# Side-chain swaps in a minibinder against a SecDF P1 head subdomain protein

The target was a SecDF P1 head subdomain domain-containing protein.

Target sequence: MLMMASPAIAQSNAETVVRFTGFLGDLRFSAEQLRAELDNATDDTAQVAIALDEDASAAFALFTRTHLNQPVTMFVCGETAAAPTITAEITSGFAITDPIERDRAAEIVDALNGLQPCPE

Starting binder: MEEVVKRELEKHKYKNEEDLVFQLYKLVKRELEKANGGSGYVLQDELIKFLNEAVELAKEIIKERQ

Here is the predicted structure of the unmutated complex.
Amino acid sequence: MLMMASPAIAQSNAETVVRFTGFLGDLRFSAEQLRAELDNATDDTAQVAIALDEDASAAFALFTRTHLNQPVTMFVCGETAAAPTITAEITSGFAITDPIERDRAAEIVDALNGLQPCPE
Amino acid sequence: MEEVVKRELEKHKYKNEEDLVFQLYKLVKRELEKANGGSGYVLQDELIKFLNEAVELAKEIIKERQ
Repeated sequence: MLMMASPAIAQSNAETVVRFTGFLGDLRFSAEQLRAELDNATDDTAQVAIALDEDASAAFALFTRTHLNQPVTMFVCGETAAAPTITAEITSGFAITDPIERDRAAEIVDALNGLQPCPE
Repeated sequence: MEEVVKRELEKHKYKNEEDLVFQLYKLVKRELEKANGGSGYVLQDELIKFLNEAVELAKEIIKERQ
């Protein structure tokens, strides 16, 4: 069995767990820049709510202002999680996914909080 | 909005700024649900704008207490 992890001690760059892409650029966040929790959970689905730290929130505010009235795509753990059109600048540092299968959403929350690698 | 945010900050301890944001999100969602007759429907634009305002107010209130 091959280990999937790169040499951990030599790798200084944080793995991207949340990414937003739009026509005018993309924005990437690692687990240490945010916290995540489940919201609106049912037996079948849940959403992943994300709160960005202060520096990441400022970058996200600029990104959303730059993409006003344009579609962006949100990825969590490399999977498309929402594709909204930006209707207002977001200065709160808050983002939330579309509903995701419940067990997968829970795995994603753990990964975004740095407790495990992103699931495959 | 300001009075509701003040009361929430008095009622709850928070661990960090991210936890504060989650608490304010739940507060804003609850208040918007009440305004819509308790149906649970919340418009995304309203949520974004009220949450922006709530977070800004909370940070101002916390700064004044220092």

Nothing here was measured; every structure and outcome was predicted.

## Candidate 1: E18I, F22D, D45F

Binder Glu18 had touched target Arg35, Ala51 and Asp53, Phe22 had covered the neighbouring target strands, and Asp45 had hydrogen-bonded to target Thr87. With these swaps, the binder was predicted to hold far more loosely than the start. No reliable pose emerged, perhaps because burying aspartate in place of a ring is costly.

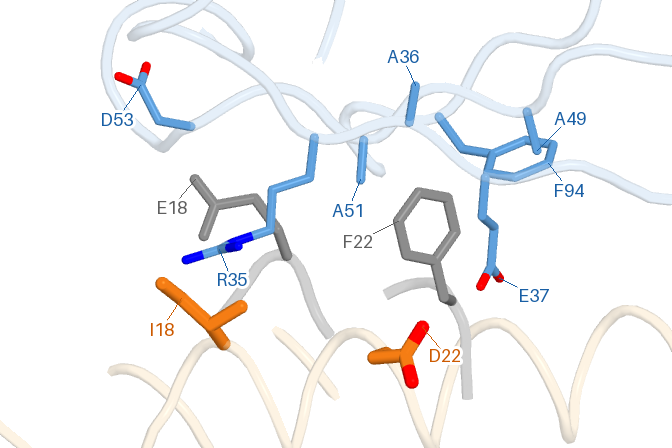
F22D and E18I overlaid on the earlier pose, with old side chains gray, new ones orange, and target residues, including Arg35 and Ala51, blue. Each close-up shows one of several predicted models, with close polar atoms joined by dashes; the text goes by what most predictions agree on, which may be fewer bonds.

## Candidate 2: E17Y, E18I, N52D

Binder Glu17 had faced the like-charged target Glu54, Glu18 had adjoined target Asp53, and Asn52 had hydrogen-bonded to the target's Glu89–Ser92 loop. In short, better binding was predicted, and this became the running best.

Tyr17 rested on target Asp53 and Glu54 and bonded to the Ser92 backbone. Ile18 added target Leu34 and Leu52, while Asp52 bonded to the backbones and hydroxyls of target Thr91 and Ser92. Binder Asp19 and Lys59 gained salt bridges to target Arg35 and Glu54, respectively. Removing two glutamates from an acidic patch plausibly relieved repulsion, although no swap was isolated.

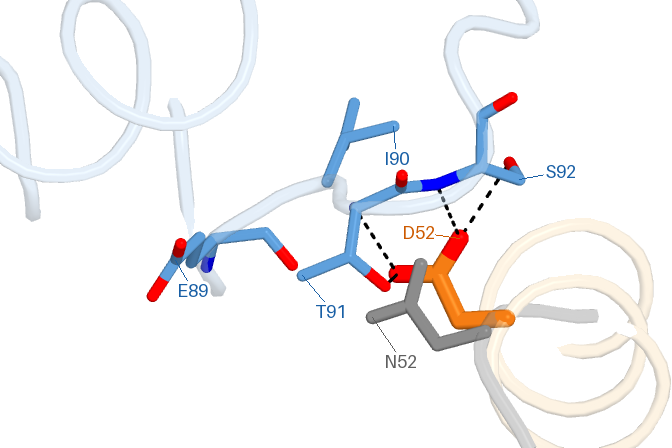
N52D beside target Thr91 and Ser92.

## Candidate 3: F22L, Q44M, L51M, D52F

Binder Phe22 had covered the target strands, Gln44 had bonded to target Gln47, Leu51 had touched target Ser92 and Phe94, and Asp52 had gripped the target loop. All told, predicted binding was far weaker. The placement was uncertain; phenylalanine's inability to supply the loop hydrogen bonds may have contributed.

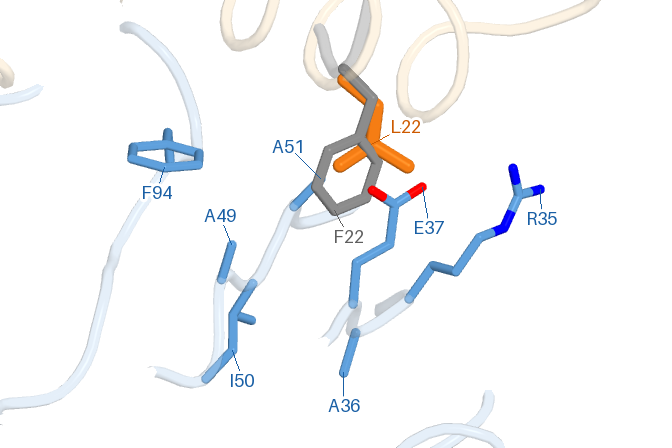
F22L beside target Glu37 and Ala51.

## Candidate 4: Y17K, K26Y, K29G, K59Y

Binder Tyr17 had rested on target Asp53 and Glu54, while binder Lys26, Lys29 and Lys59 had paired with target Glu37, Asp39 and Glu54, respectively. The modelled association was far weaker than in the running best. No dependable complex formed, possibly because three salt bridges disappeared and glycine loosened the helix.

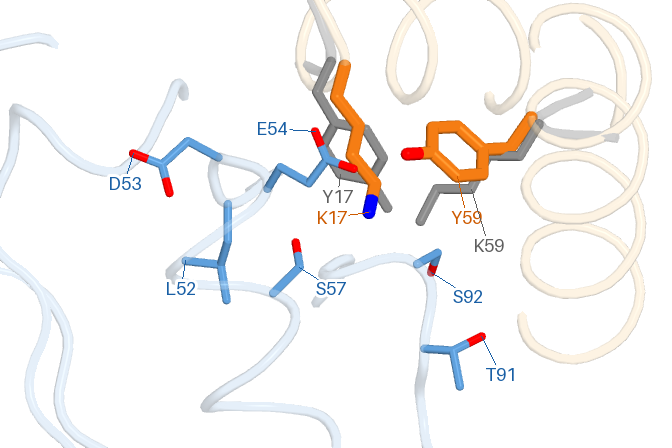
Y17K and K59Y overlaid on the earlier pose near target Asp53 and Glu54.

## Candidate 5: D19E, Y25I, K26R

Binder Asp19 and Lys26 had paired with target Arg35 and Glu37, and Tyr25 had contacted target Asp39 and Phe94. With these swaps, predicted binding weakened sharply. The contacts were unresolved. Charges were preserved, so side-chain shape may have mattered.

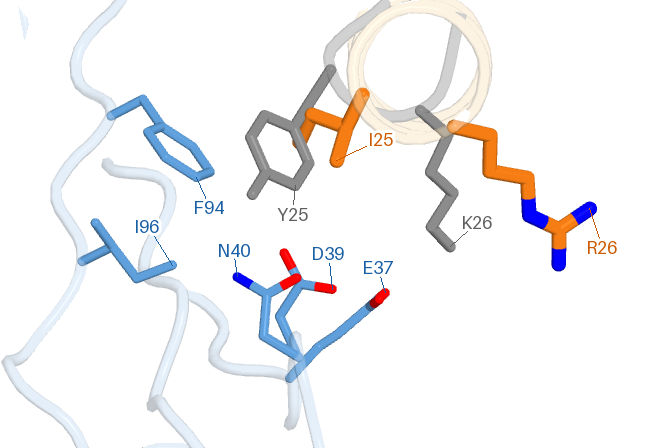
Y25I and K26R overlaid on the earlier pose near target Glu37 and Phe94.

## Candidate 6: I18A, V21I, D52N

Binder Ile18 had spanned target Leu34, Arg35 and Ala51–Asp53, Val21 had touched target Ala51 and Phe94, and Asp52 had held the target loop. The computed verdict was roughly neutral, so the running best stayed.

Ala18 kept only target Arg35 and Ala51, Ile21 added target Gly93, and Asn52 still bonded to the loop. The binder's Tyr17 hydrogen bond and Asp19 salt bridge vanished, suggesting they were dispensable or compensated.

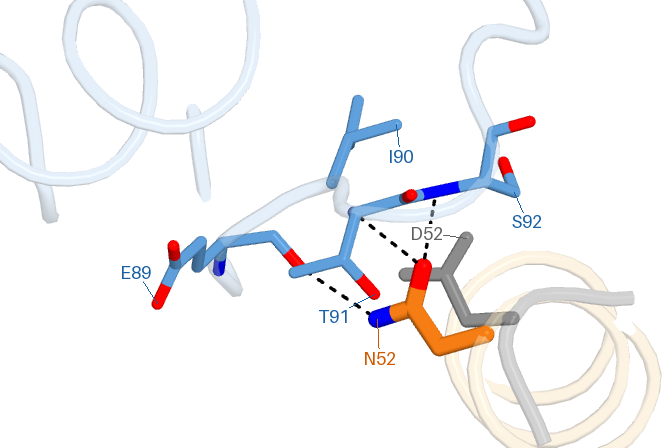
D52N beside target Glu89, Thr91 and Ser92.

## Candidate 7: I18F, K29M, D52V

Binder Ile18 had lain across the target strands, Lys29 had engaged target Asp39 and Asn40, and Asp52 had bonded to the target loop. This binder was predicted to hold far more loosely.

Phe18 added target Gln33, but Met29 had no lasting partner and Val52 touched only target Ile90. Binder Tyr17, Asp19 and Lys59 also lost polar links. Extra packing apparently could not repay these losses.

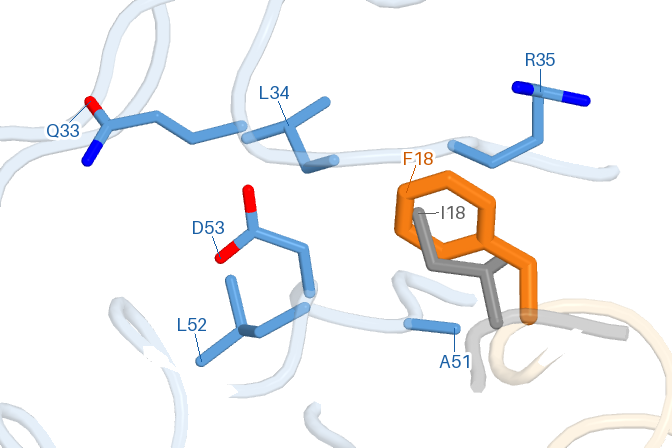
I18F beside target Gln33, Leu34 and Arg35.

## Candidate 8: K26Y, K29T, Q44S

Binder Lys26 and Lys29 had paired with target Glu37 and Asp39, and Gln44 had contacted target Gln47 and Ile96. In short, much worse binding was expected. No trustworthy pose appeared, plausibly because those target acids lost their positive partners.

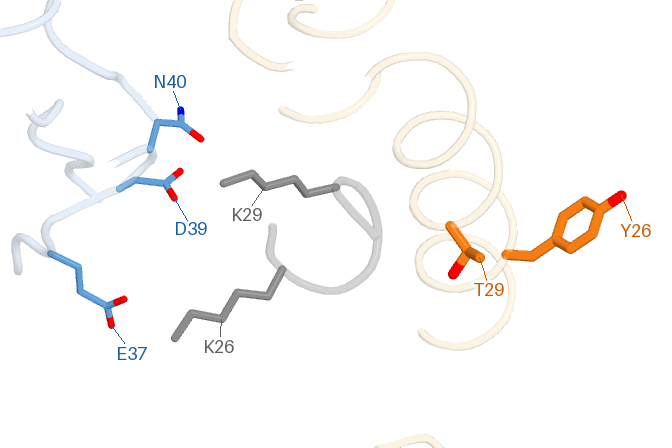
K29T and K26Y overlaid on the earlier pose near target Glu37 and Asp39.

## Candidate 9: I18D, D19A, Y25W, Q44E

Binder Ile18 and Asp19 had met target Arg35, Tyr25 had bonded to target Asp39, and Gln44 to target Gln47. All told, modelled binding was far weaker. The geometry was uncertain, but Asp18 may have restored repulsion near target Asp53.

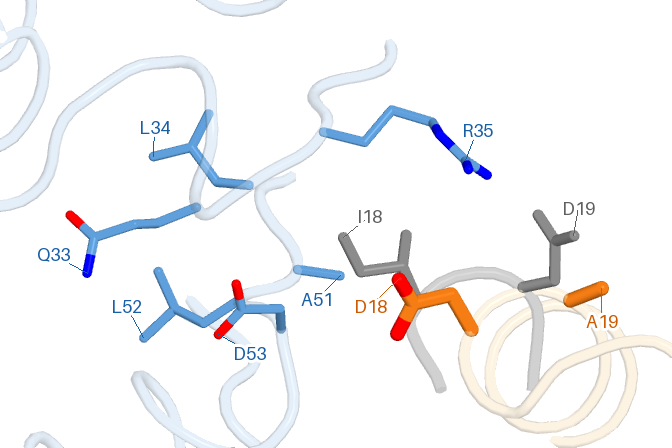
I18D and D19A overlaid on the earlier pose near target Arg35 and Asp53.

## Candidate 10: Y25F, K26R, L51W

Binder Tyr25 and Leu51 had both touched target Phe94, and Lys26 had paired with target Glu37. The predicted association was far weaker than in the running best. No clear placement emerged; bulky tryptophan may have crowded the interface.

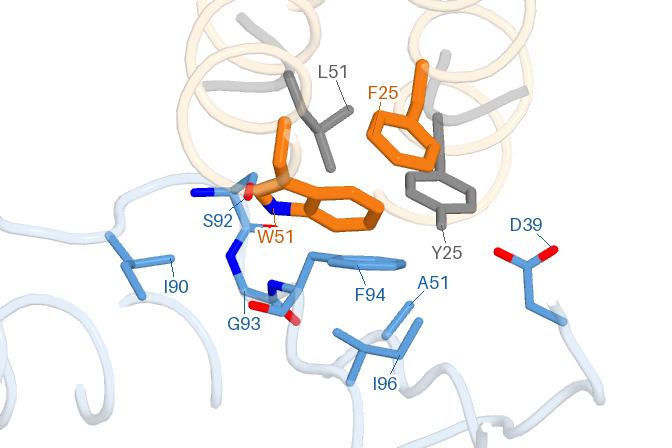
L51W and Y25F overlaid on the earlier pose near target Ser92 and Phe94.

## Candidate 11: F22L, K26R, K29L

Binder Phe22 had covered target Arg35–Glu37 and Ala49–Ala51, while the two lysines had paired with target Glu37 and Asp39. With these swaps, predicted binding weakened.

Arg26 bridged both acids, but Leu29 had no stable contact and Leu22 reached only target Glu37 and Ala51. Binder Val21 lost target Ala51, and Lys59 lost its salt bridge. Arginine perhaps partly replaced Lys29 without offsetting the thinner packing.

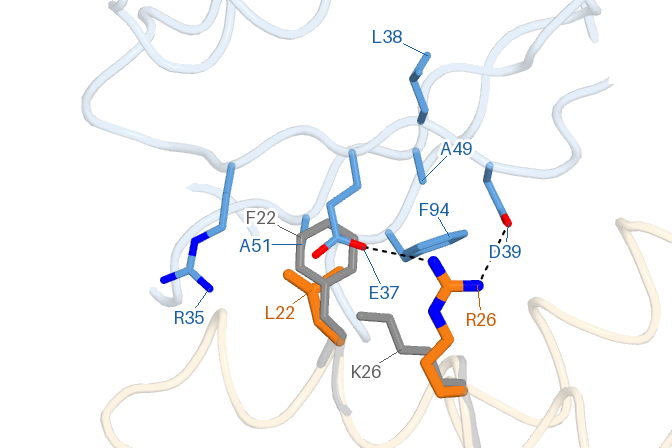
F22L and K26R beside target Glu37, Asp39 and Ala51.

## Candidate 12: I18L, F22M, K29S

Binder Ile18 and Phe22 had shared target Arg35 and Ala51, and Lys29 had engaged target Asp39 and Asn40. The computed verdict was a large loss. Leu18 preserved isoleucine's contacts, but Met22 missed target Arg35 and Ala51, and Ser29 found no steady partner, making those two the likelier causes.

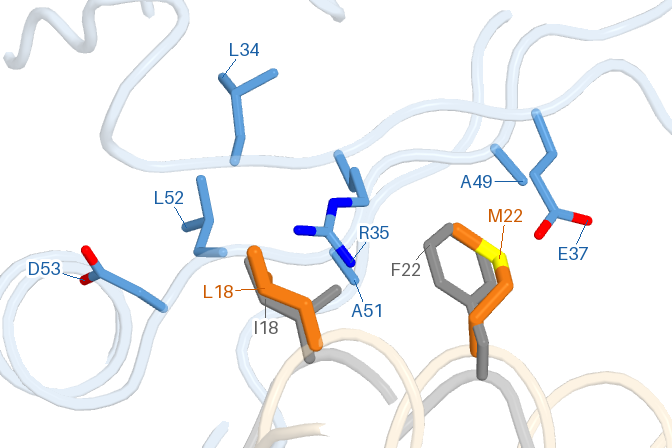
F22M and I18L beside target Arg35 and Ala51.

## Candidate 13: K13P, Y14P, Y25M, G40P

Binder loop residues Lys13, Tyr14 and Gly40 had lacked lasting target contacts, while Tyr25 had bonded to target Asp39 and touched Phe94 nearby. This binder was predicted to hold more tightly and became the running best.

Met25 touched only target Phe94, and the prolines made no steady contacts, so contacts did not explain the gain. Proline restricts backbone motion and may have stiffened the loops, but its effect could not be separated from Y25M.

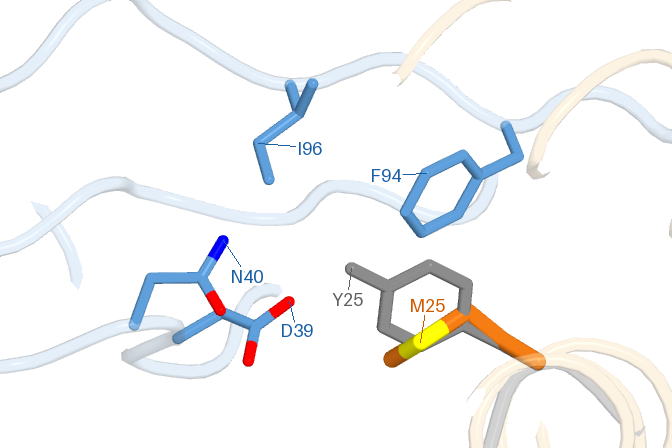
Y25M beside target Asp39 and Phe94.

## Candidate 14: Y17S, K26T, L51Y, D52V

Binder Tyr17, Leu51 and Asp52 had all contacted target Ser92, and Lys26 had paired with target Glu37. In short, far worse binding was predicted. The pose was unreliable, perhaps because the loop grip and a salt bridge were removed together.

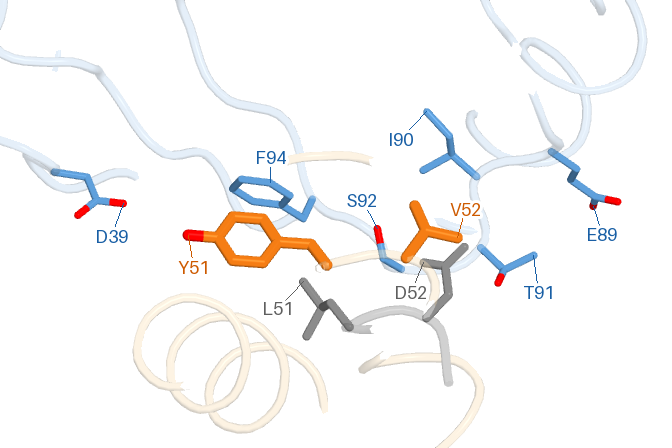
D52V and L51Y beside target Thr91, Ser92 and Phe94.

## Candidate 15: Y17K, F22S, D45E

Binder Tyr17 had rested on target Asp53 and Glu54, Phe22 had covered the target strands, and Asp45 had grazed target Thr87. All told, predicted binding was far weaker. No convincing complex emerged; serine was probably too small and polar to replace phenylalanine.

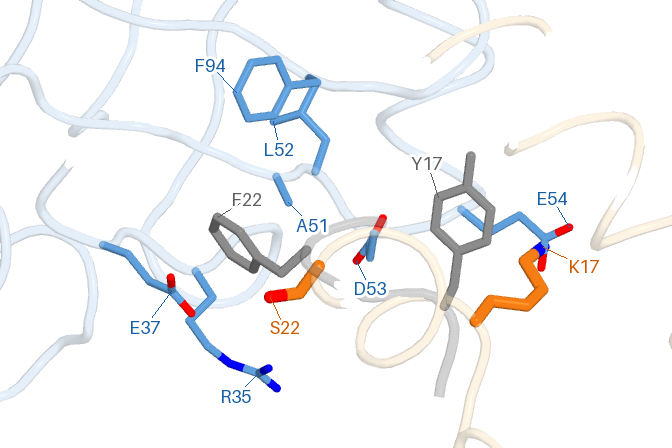
F22S and Y17K overlaid on the earlier pose near target Ala51 and Glu54.

## Candidate 16: K6R, N16D, Q44D

Binder Lys6 had lacked a steady partner, Asn16 had brushed target Arg35, and Gln44 had contacted target Gln47 and Ile96. The modelled association was about as strong as in the running best, which was retained.

Arg6 remained unengaged, Asp44 kept glutamine's partners, and binder Ile48 reached target Phe94. Asp16 took over the bridge to target Arg35 from binder Asp19, apparently an even trade.

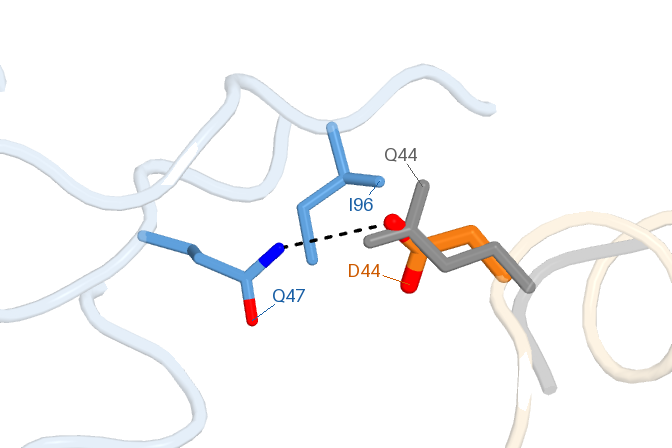
Q44D beside target Gln47 and Ile96.

## Candidate 17: N16Q, Y17T, I18Q, F22Y

Binder Asn16 had skimmed target Arg35, Tyr17 had touched target Asp53 and Glu54, and binder Ile18 and Phe22 had covered the target strands. With these swaps, predicted binding weakened greatly. The contacts were unresolved, but burying new polar groups against the strands was a plausible cost.

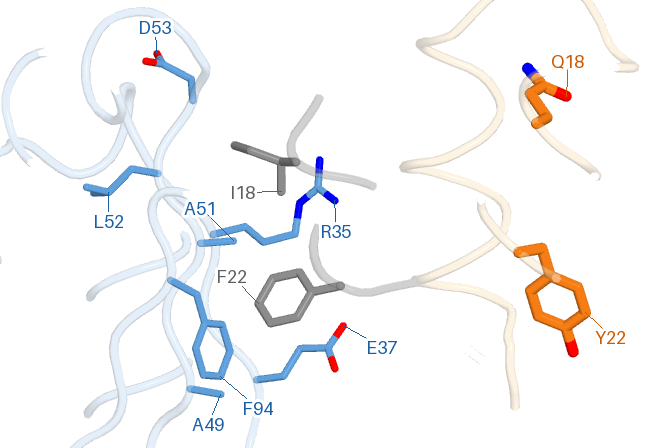
F22Y and I18Q overlaid on the earlier pose near target Arg35 and Ala51.

## Candidate 18: Y17Q, K26E, K29L, I48A

Binder Tyr17 had bonded to target Ser92, the lysines had paired with target Glu37 and Asp39, and binder Ile48 had touched target Ile90. The computed verdict was a large loss. No firm pose appeared; Glu26 likely brought repulsion where lysine had supplied attraction.

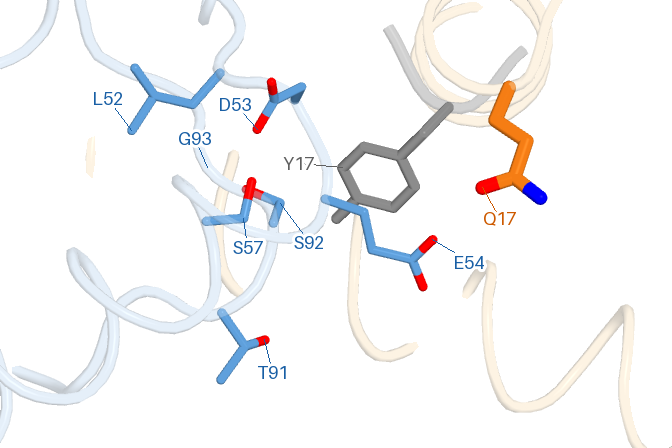
Y17Q overlaid on the earlier pose near target Asp53, Glu54 and Ser92.

## The overall best and what the predictions favored

Candidate 13 was the overall best, with far better predicted binding than the start. It carried E17Y, E18I and N52D, plus K13P, Y14P, Y25M and G40P.

Final binder: MEEVVKRELEKHPPKNYIDLVFQLMKLVKRELEKANGGSPYVLQDELIKFLDEAVELAKEIIKERQ

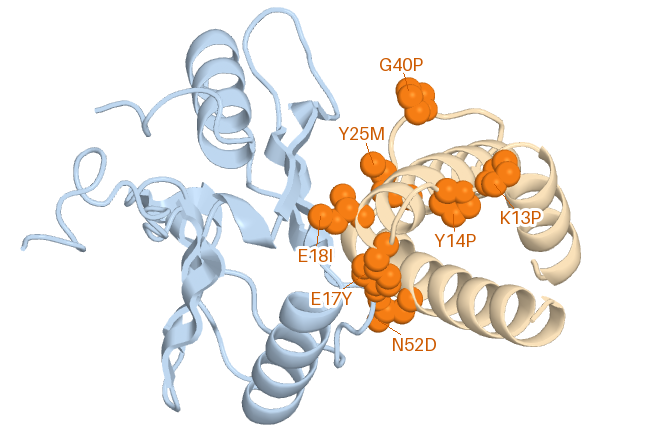
The final complex, with the target pale blue, the binder pale orange, and side chains differing from the start as orange spheres.

Because swaps came in groups, these preferences were inferred. On the binder's second helix, the predictions favored Phe22 across the target strands, flanked by nonpolar residues at 18, 21 and 25. They favored Tyr17 beside target Asp53 and Glu54, and lysines at 26 and 29 facing target Glu37 and Asp39. On the third helix, they favored Leu51 against target Phe94 and a small hydrogen-bonding residue at 52, aspartate or asparagine, for target Thr91 and Ser92. Loop prolines accompanied a gain.

The predictions disfavored combinations that replaced binder Phe22 or Leu51, removed either lysine, put acids beside the target's acids, or made position 52 hydrophobic.